Side-Chain Substitutions in a Minibinder Against a Cytobacillus Protein

The target was a Rho termination factor N-terminal domain-containing protein from Cytobacillus: MTTQLRVKIKDSVFPIRIKGARYHNGDELIVDKKDFSDKMMEIVEEVKQDPEFEALKEKAKELKIKSYTKMKKEELQAAVEEKLAEESE

The starting design was a 63-residue minibinder: SPAYVKFLQNMPESLALSQLGSDSPEMRRLVRKIKAGRYTERDLRRLKRIWRKTDPDFDEYLQ

The target site combined hydrophobic side chains (F14, I16, I18 and M40) with charged ones (R17, R22 and D35). The binder's first two helices and their connecting loop covered much of this surface, while residues near its C terminus reached target F14, P15, R17 and R22. Below, target residues are labelled as such, and all others belong to the binder.

Every structure and binding verdict here came from computation, not experiment. Each trial modified the best design so far, called the reference, and was compared with it.

(1) The Y4->W + S14->Q variant was predicted to be detrimental to binding. S14, in helix 2, had hydrogen-bonded to target D35 and the backbone of target K34, whereas glutamine only rested against target D35. In helix 1, W4 made fuller contact with target F14 than tyrosine had. The lost hydrogen bonds may have outweighed that gain, but the two substitutions were not separated here.

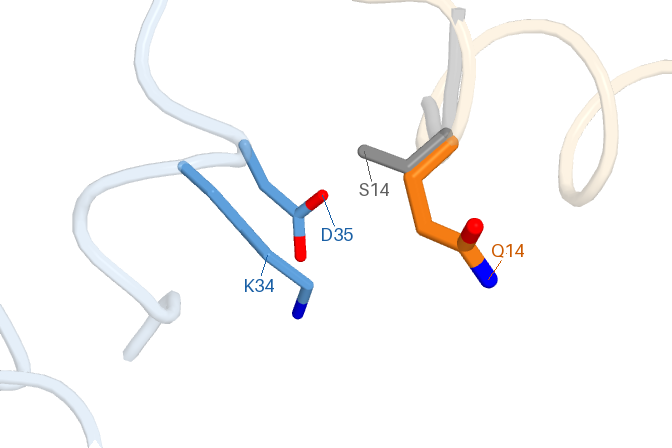
S14->Q beside target K34 and D35, with the old side chain gray, the new one orange and target residues blue. Only one of the repeated predictions is pictured each time, with dashes for its possible hydrogen bonds; a bond that most other predictions lack is treated as absent in the text.

(2) With N10->Y + M11->P, predicted binding deteriorated sharply versus the reference. N10 had made a backbone hydrogen bond to target S37 and lain against target K39, while the loop residue M11 met target M40. The variant could not be placed reliably on the target. Proline restricts the backbone and may have distorted this turn, though the bulky tyrosine could also have contributed.

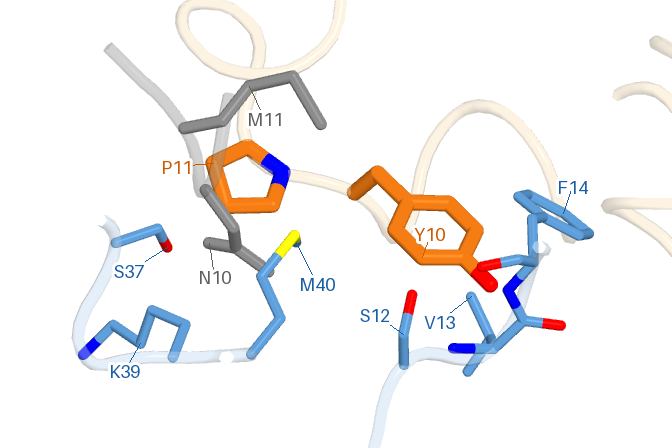
N10->Y + M11->P, overlaid on the earlier pose, with target S12, V13, F14, S37, K39 and M40.

(3) For M11->L + S14->W, modelled affinity decreased greatly relative to the reference. Again no dependable binding geometry emerged. Leucine changed the shape offered to target M40, and tryptophan probably could not fit where the small serine had bonded to target K34 and D35.

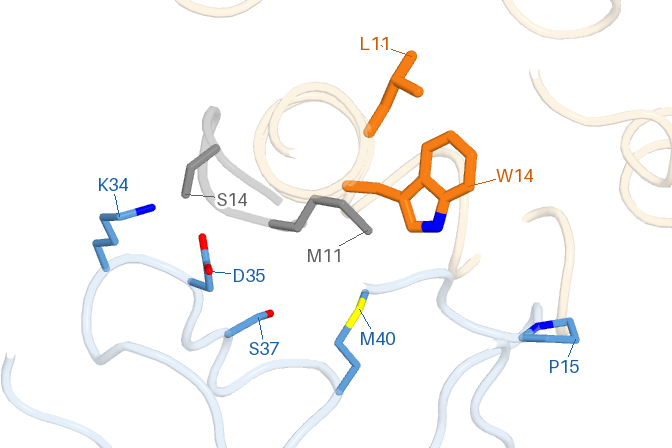
M11->L + S14->W, overlaid on the earlier pose, with target P15, K34, D35, S37 and M40.

(4) In this binder, A3->D + Y61->N reduced predicted binding. A3 in helix 1 and Y61 in helix 5 had both packed against target F14, and Y61 had also touched target P15 and hydrogen-bonded to target R22. D3 only grazed target F14, and N61 made no lasting contact. Taking nonpolar surface away from that aromatic ring was a plausible cause.

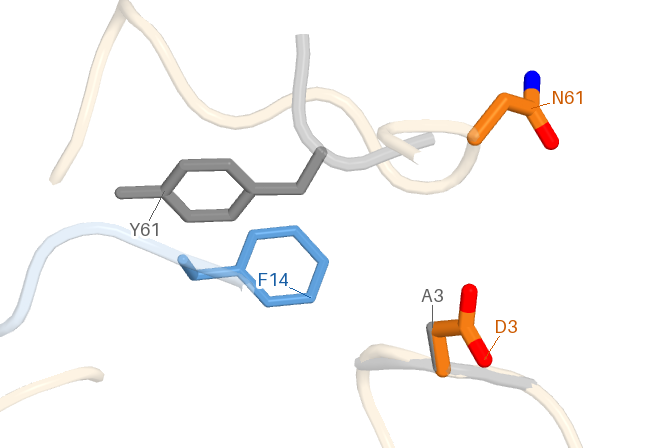
A3->D + Y61->N near target F14, with the old binder overlaid on the new pose.

(5) The computed verdict on S18->Q was improved binding. Serine at this helix 2 position had scarcely reached target R17. The longer glutamine hydrogen-bonded to target D35 and the backbone of target K19. Its amide, which can both donate and accept hydrogen bonds, apparently had the reach to link two segments of the target. This variant became the reference.

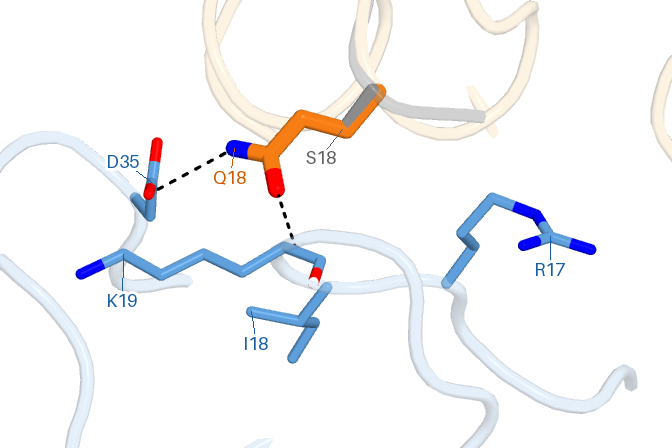
S18->Q with target R17, I18, K19 and D35.

(6) The A3->R + K48->E variant was predicted to be beneficial. R3 kept the packing against target F14, and position 48, in helix 4, had no persistent target contact before or after. Elsewhere, F7 gained contact with target V13 and D55 formed a salt bridge with target R17, while T54 and Y61 stopped packing against target R17 and P15, respectively. A small shift in the binder's seating may have helped, but neither substitution could be credited alone. Both joined Q18 in the reference.

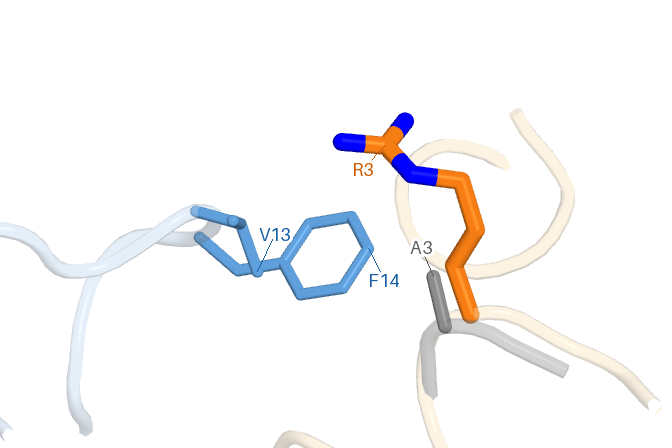
A3->R with target V13 and F14.

(7) With P12->Q, modelled binding deteriorated severely versus the reference. P12, in the loop before helix 2, had nestled against target D35, F36 and S37, and the variant had no trustworthy pose. The proline ring probably supplied both a compact packing surface and a rigid turn, which flexible glutamine could not reproduce.

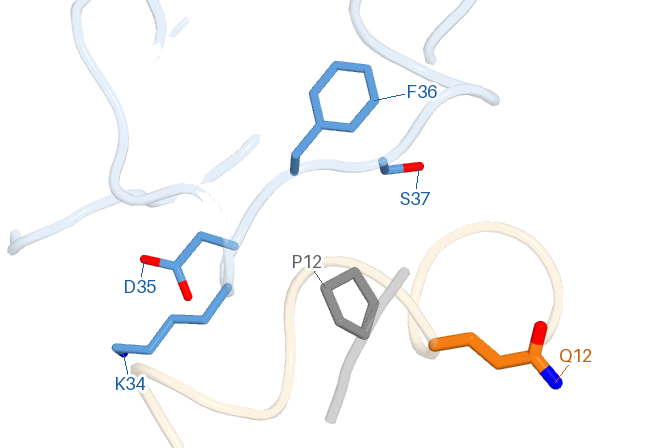
P12->Q, overlaid on the earlier pose, with target K34, D35, F36 and S37.

(8) For P12->A + S14->Q, predicted affinity fell far below that of the reference. The pair removed the proline ring and the serine hydroxyl that had met target residues 34 to 37, and the binder's placement became uncertain. Even a small residue at position 12 did not preserve the complex, although Q14 may have shared the blame.

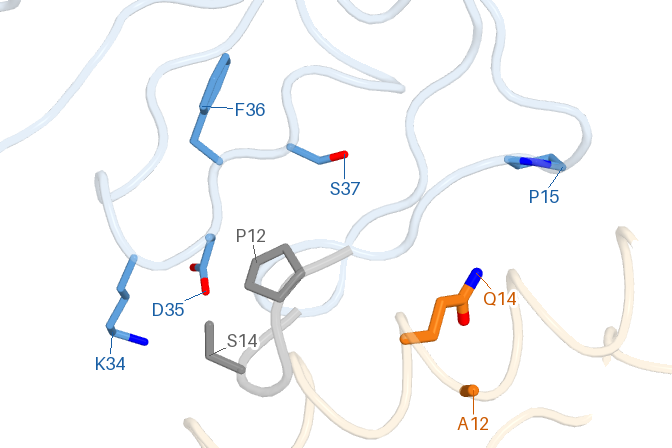
P12->A + S14->Q, overlaid on the earlier pose, with target P15, K34, D35, F36 and S37.

(9) In this binder, L15->A + Q18->D greatly reduced predicted binding. L15, in helix 2, had packed against target I16, I18 and D35, close to the hydrogen bonds of Q18. No reliable complex was obtained. Alanine presumably left a hydrophobic gap, while aspartate would have brought a negative charge near target D35.

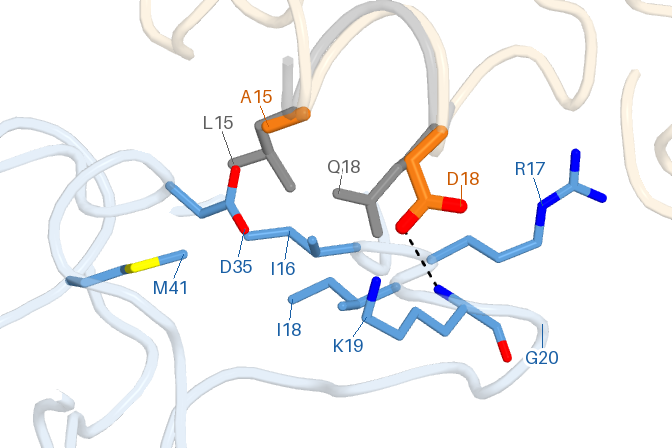
L15->A + Q18->D with target I16, R17, I18, K19, G20, D35 and M41.

(10) The computed verdict on S14->N + Q18->D was worsened binding. Both positions lost their hydrogen bonds: N14 merely brushed target K34 and D35, and D18 hardly met target R17 and K19. L15 also lost contact with target I16. Polarity alone seemed insufficient without a suitable side-chain length and hydrogen-bonding geometry.

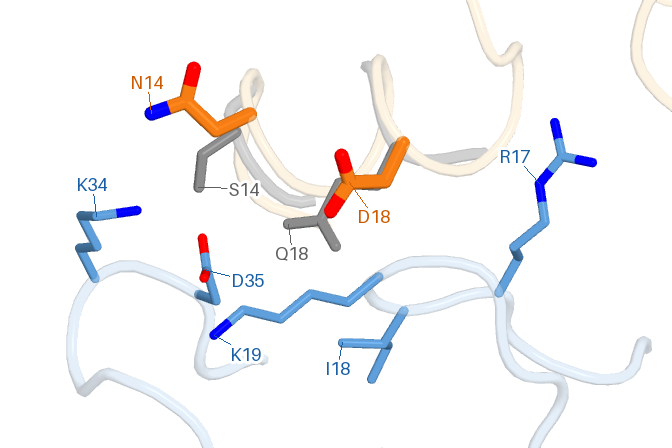
S14->N + Q18->D with target R17, I18, K19, K34 and D35.

(11) The F7->I + E60->I variant was predicted to be strongly detrimental. F7, in helix 1, had spanned target V13, F14, I16 and M40, but isoleucine reached only the first two. In helix 5, I60 packed against target F14, which glutamate had only skimmed, while R3 moved from target F14 to V13. L15 lost target I16, and D57 lost its salt bridge to target R22. The new peripheral packing apparently could not offset a less complete core.

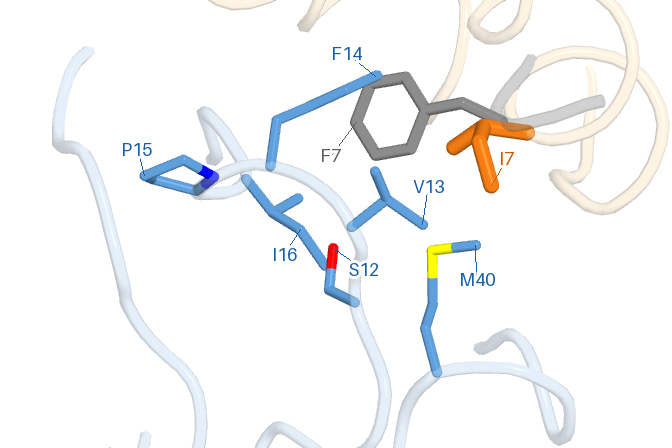
F7->I with target S12, V13, F14, P15, I16 and M40.

(12) With N10->Q, predicted binding held roughly steady versus the reference. Glutamine kept both the backbone hydrogen bond to target S37 and the contact with target K39. A bond made through the main chain probably depended little on one extra side-chain methylene. The reference retained N10.

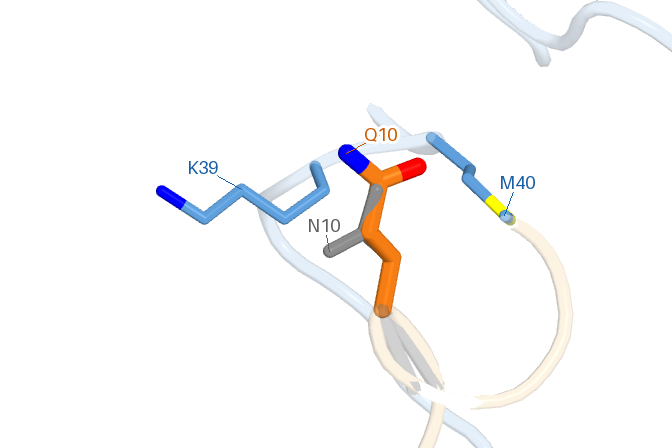
N10->Q with target K39 and M40.

(13) For T54->V, modelled affinity approximately matched that of the reference. T54, in helix 4, had made a backbone hydrogen bond to target R17. The similarly shaped but nonpolar valine held no stable contact, and D55 lost its salt bridge to target R22. These interactions appeared dispensable here, but without a gain the substitution was not kept.

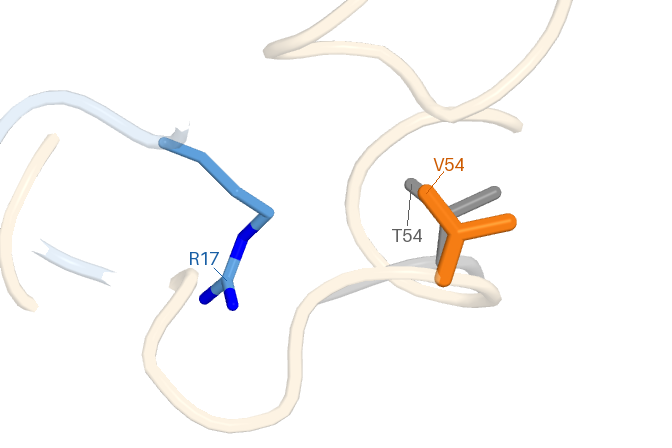
T54->V with target R17.

(14) In this binder, L15->F sharply reduced predicted binding. Phenylalanine retained target I18 and D35 and reached target V31 and M41, but gave up target I16. Although Q18 and Q19 gained packing, F7 lost target M40, and P12 lost target F36 and S37. The larger ring seemed to make its new contacts by displacing its neighbours from theirs.

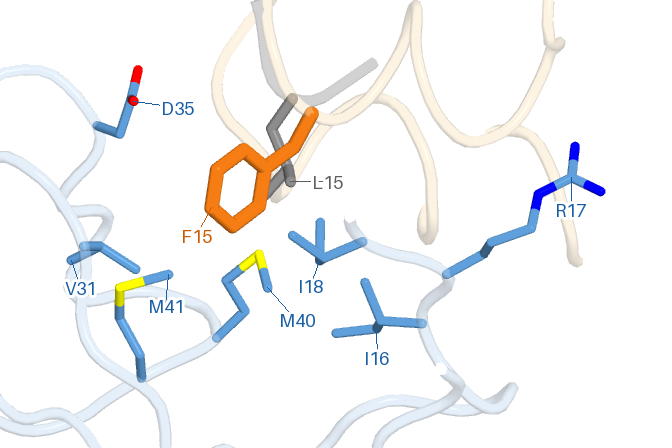
L15->F with target I16, R17, I18, V31, D35, M40 and M41.

(15) The computed verdict on Q18->D alone was much worse binding. The hydrogen bonds to target K19 and D35 gave way to glancing contacts with target R17, I18 and K19, and L15 parted from target D35. Aspartate is shorter than glutamine, lacks its donor group and was probably repelled by target D35. The contacts did not explain why the loss had been milder alongside N14 in trial 10.

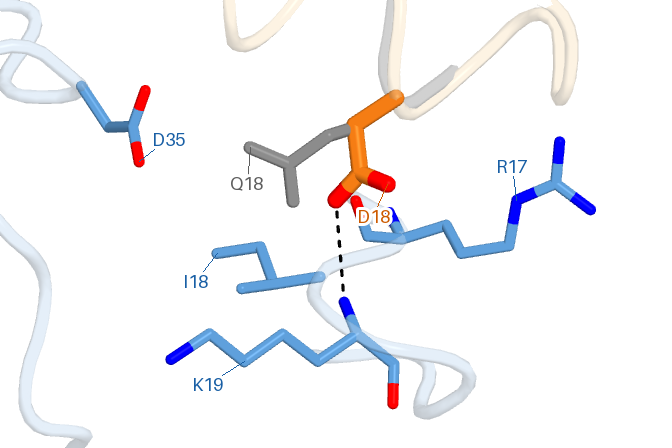
Q18->D with target R17, I18, K19 and D35.

(16) The Y4->W variant was predicted to be essentially inconsequential and was not carried forward. Both aromatic side chains only grazed target F14, and the loss of the salt bridge from D57 to target R22 had little apparent cost. This pointed to S14->Q as the likelier liability in trial 1, although the reference had since changed.

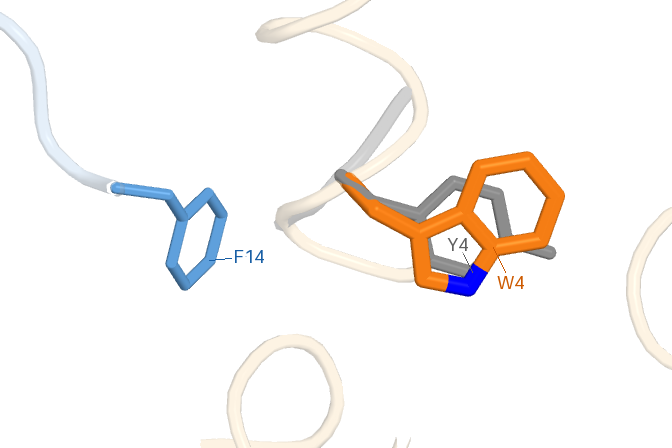
Y4->W with target F14.

(17) With F7->M, modelled binding deteriorated greatly versus the reference. Methionine kept target F14 and M40 but missed target V13 and I16, and L15 also lost target I16. New hydrogen bonds from T54 to target R17 and from Y61 to the backbone of target P15 did not compensate. Together with trial 11, this suggested that position 7 needed the breadth of a ring as well as hydrophobicity.

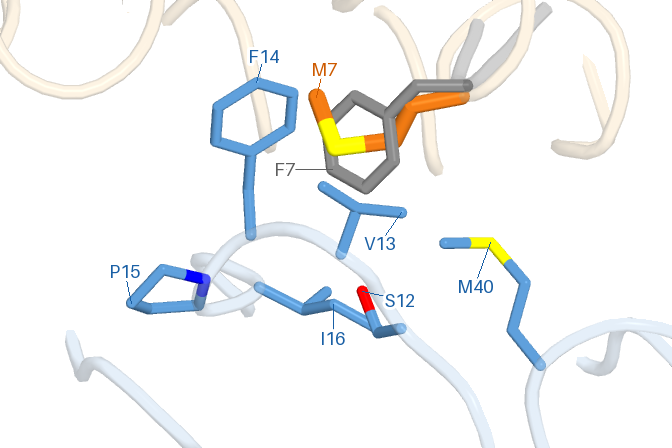
F7->M with target S12, V13, F14, P15, I16 and M40.

(18) For Y4->E + Y61->P, predicted affinity decreased greatly relative to the reference. P61 kept neither the tyrosine's packing against target F14 nor its hydrogen bond to target R22. E4, F58 and L62 now met target F14, but F7 lost target V13 and D55 lost its salt bridge to target R17. Proline may have disrupted helix 5, though an effect of the charge at position 4 could not be excluded.

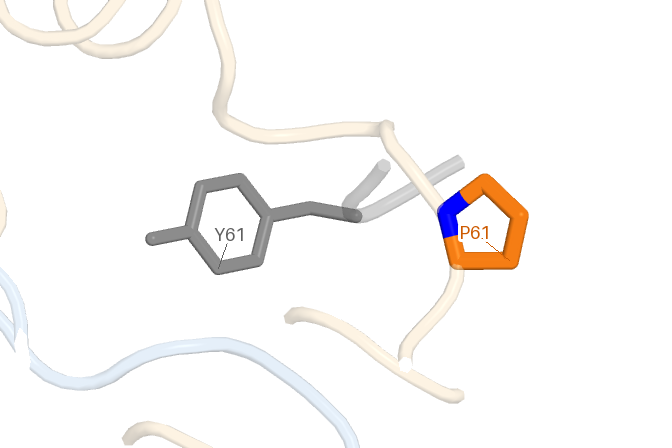
Y61->P, with the old binder overlaid on the new pose and no target residue near enough to draw.

The best design overall came from trial 6 and carried A3->R + S18->Q + K48->E. It had a confidently modelled interface and was predicted to bind far better than the starting design.

Its sequence was: SPRYVKFLQNMPESLALQQLGSDSPEMRRLVRKIKAGRYTERDLRRLERIWRKTDPDFDEYLQ

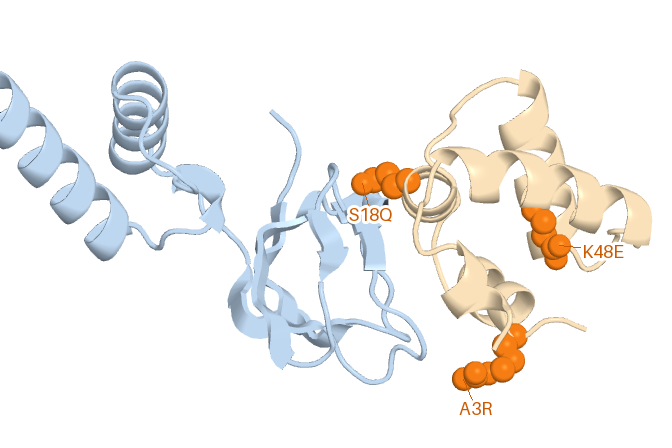
The final complex, with the target pale blue, the binder pale orange and the substituted side chains R3, Q18 and E48 as orange spheres.

For this target, the predictions favored a closely fitted hydrophobic core: an aromatic ring at binder position 7 across target V13, F14, I16 and M40, and a leucine-sized residue at 15 against target I16 and I18. Around target D35, they favored proline at 12, a small hydroxyl side chain at 14 and a long, neutral amide at 18, the only improvement traced to a single substitution. M11 against target M40 and Y61 against target F14 and R22 also seemed worth keeping, as did R3 with E48, although that evidence, like that for S14, came from paired substitutions.

Conservative changes at positions 4, 10 and 54 were tolerated, as was the loss of either one of the salt bridges to target R22. The predictions disfavored isoleucine or methionine at 7, a larger ring at 15, aspartate at 18 and replacement of P12, along with variants that enlarged residue 14 or put proline at 11 or 61. Added contacts did not raise predicted affinity when they came at the expense of the core.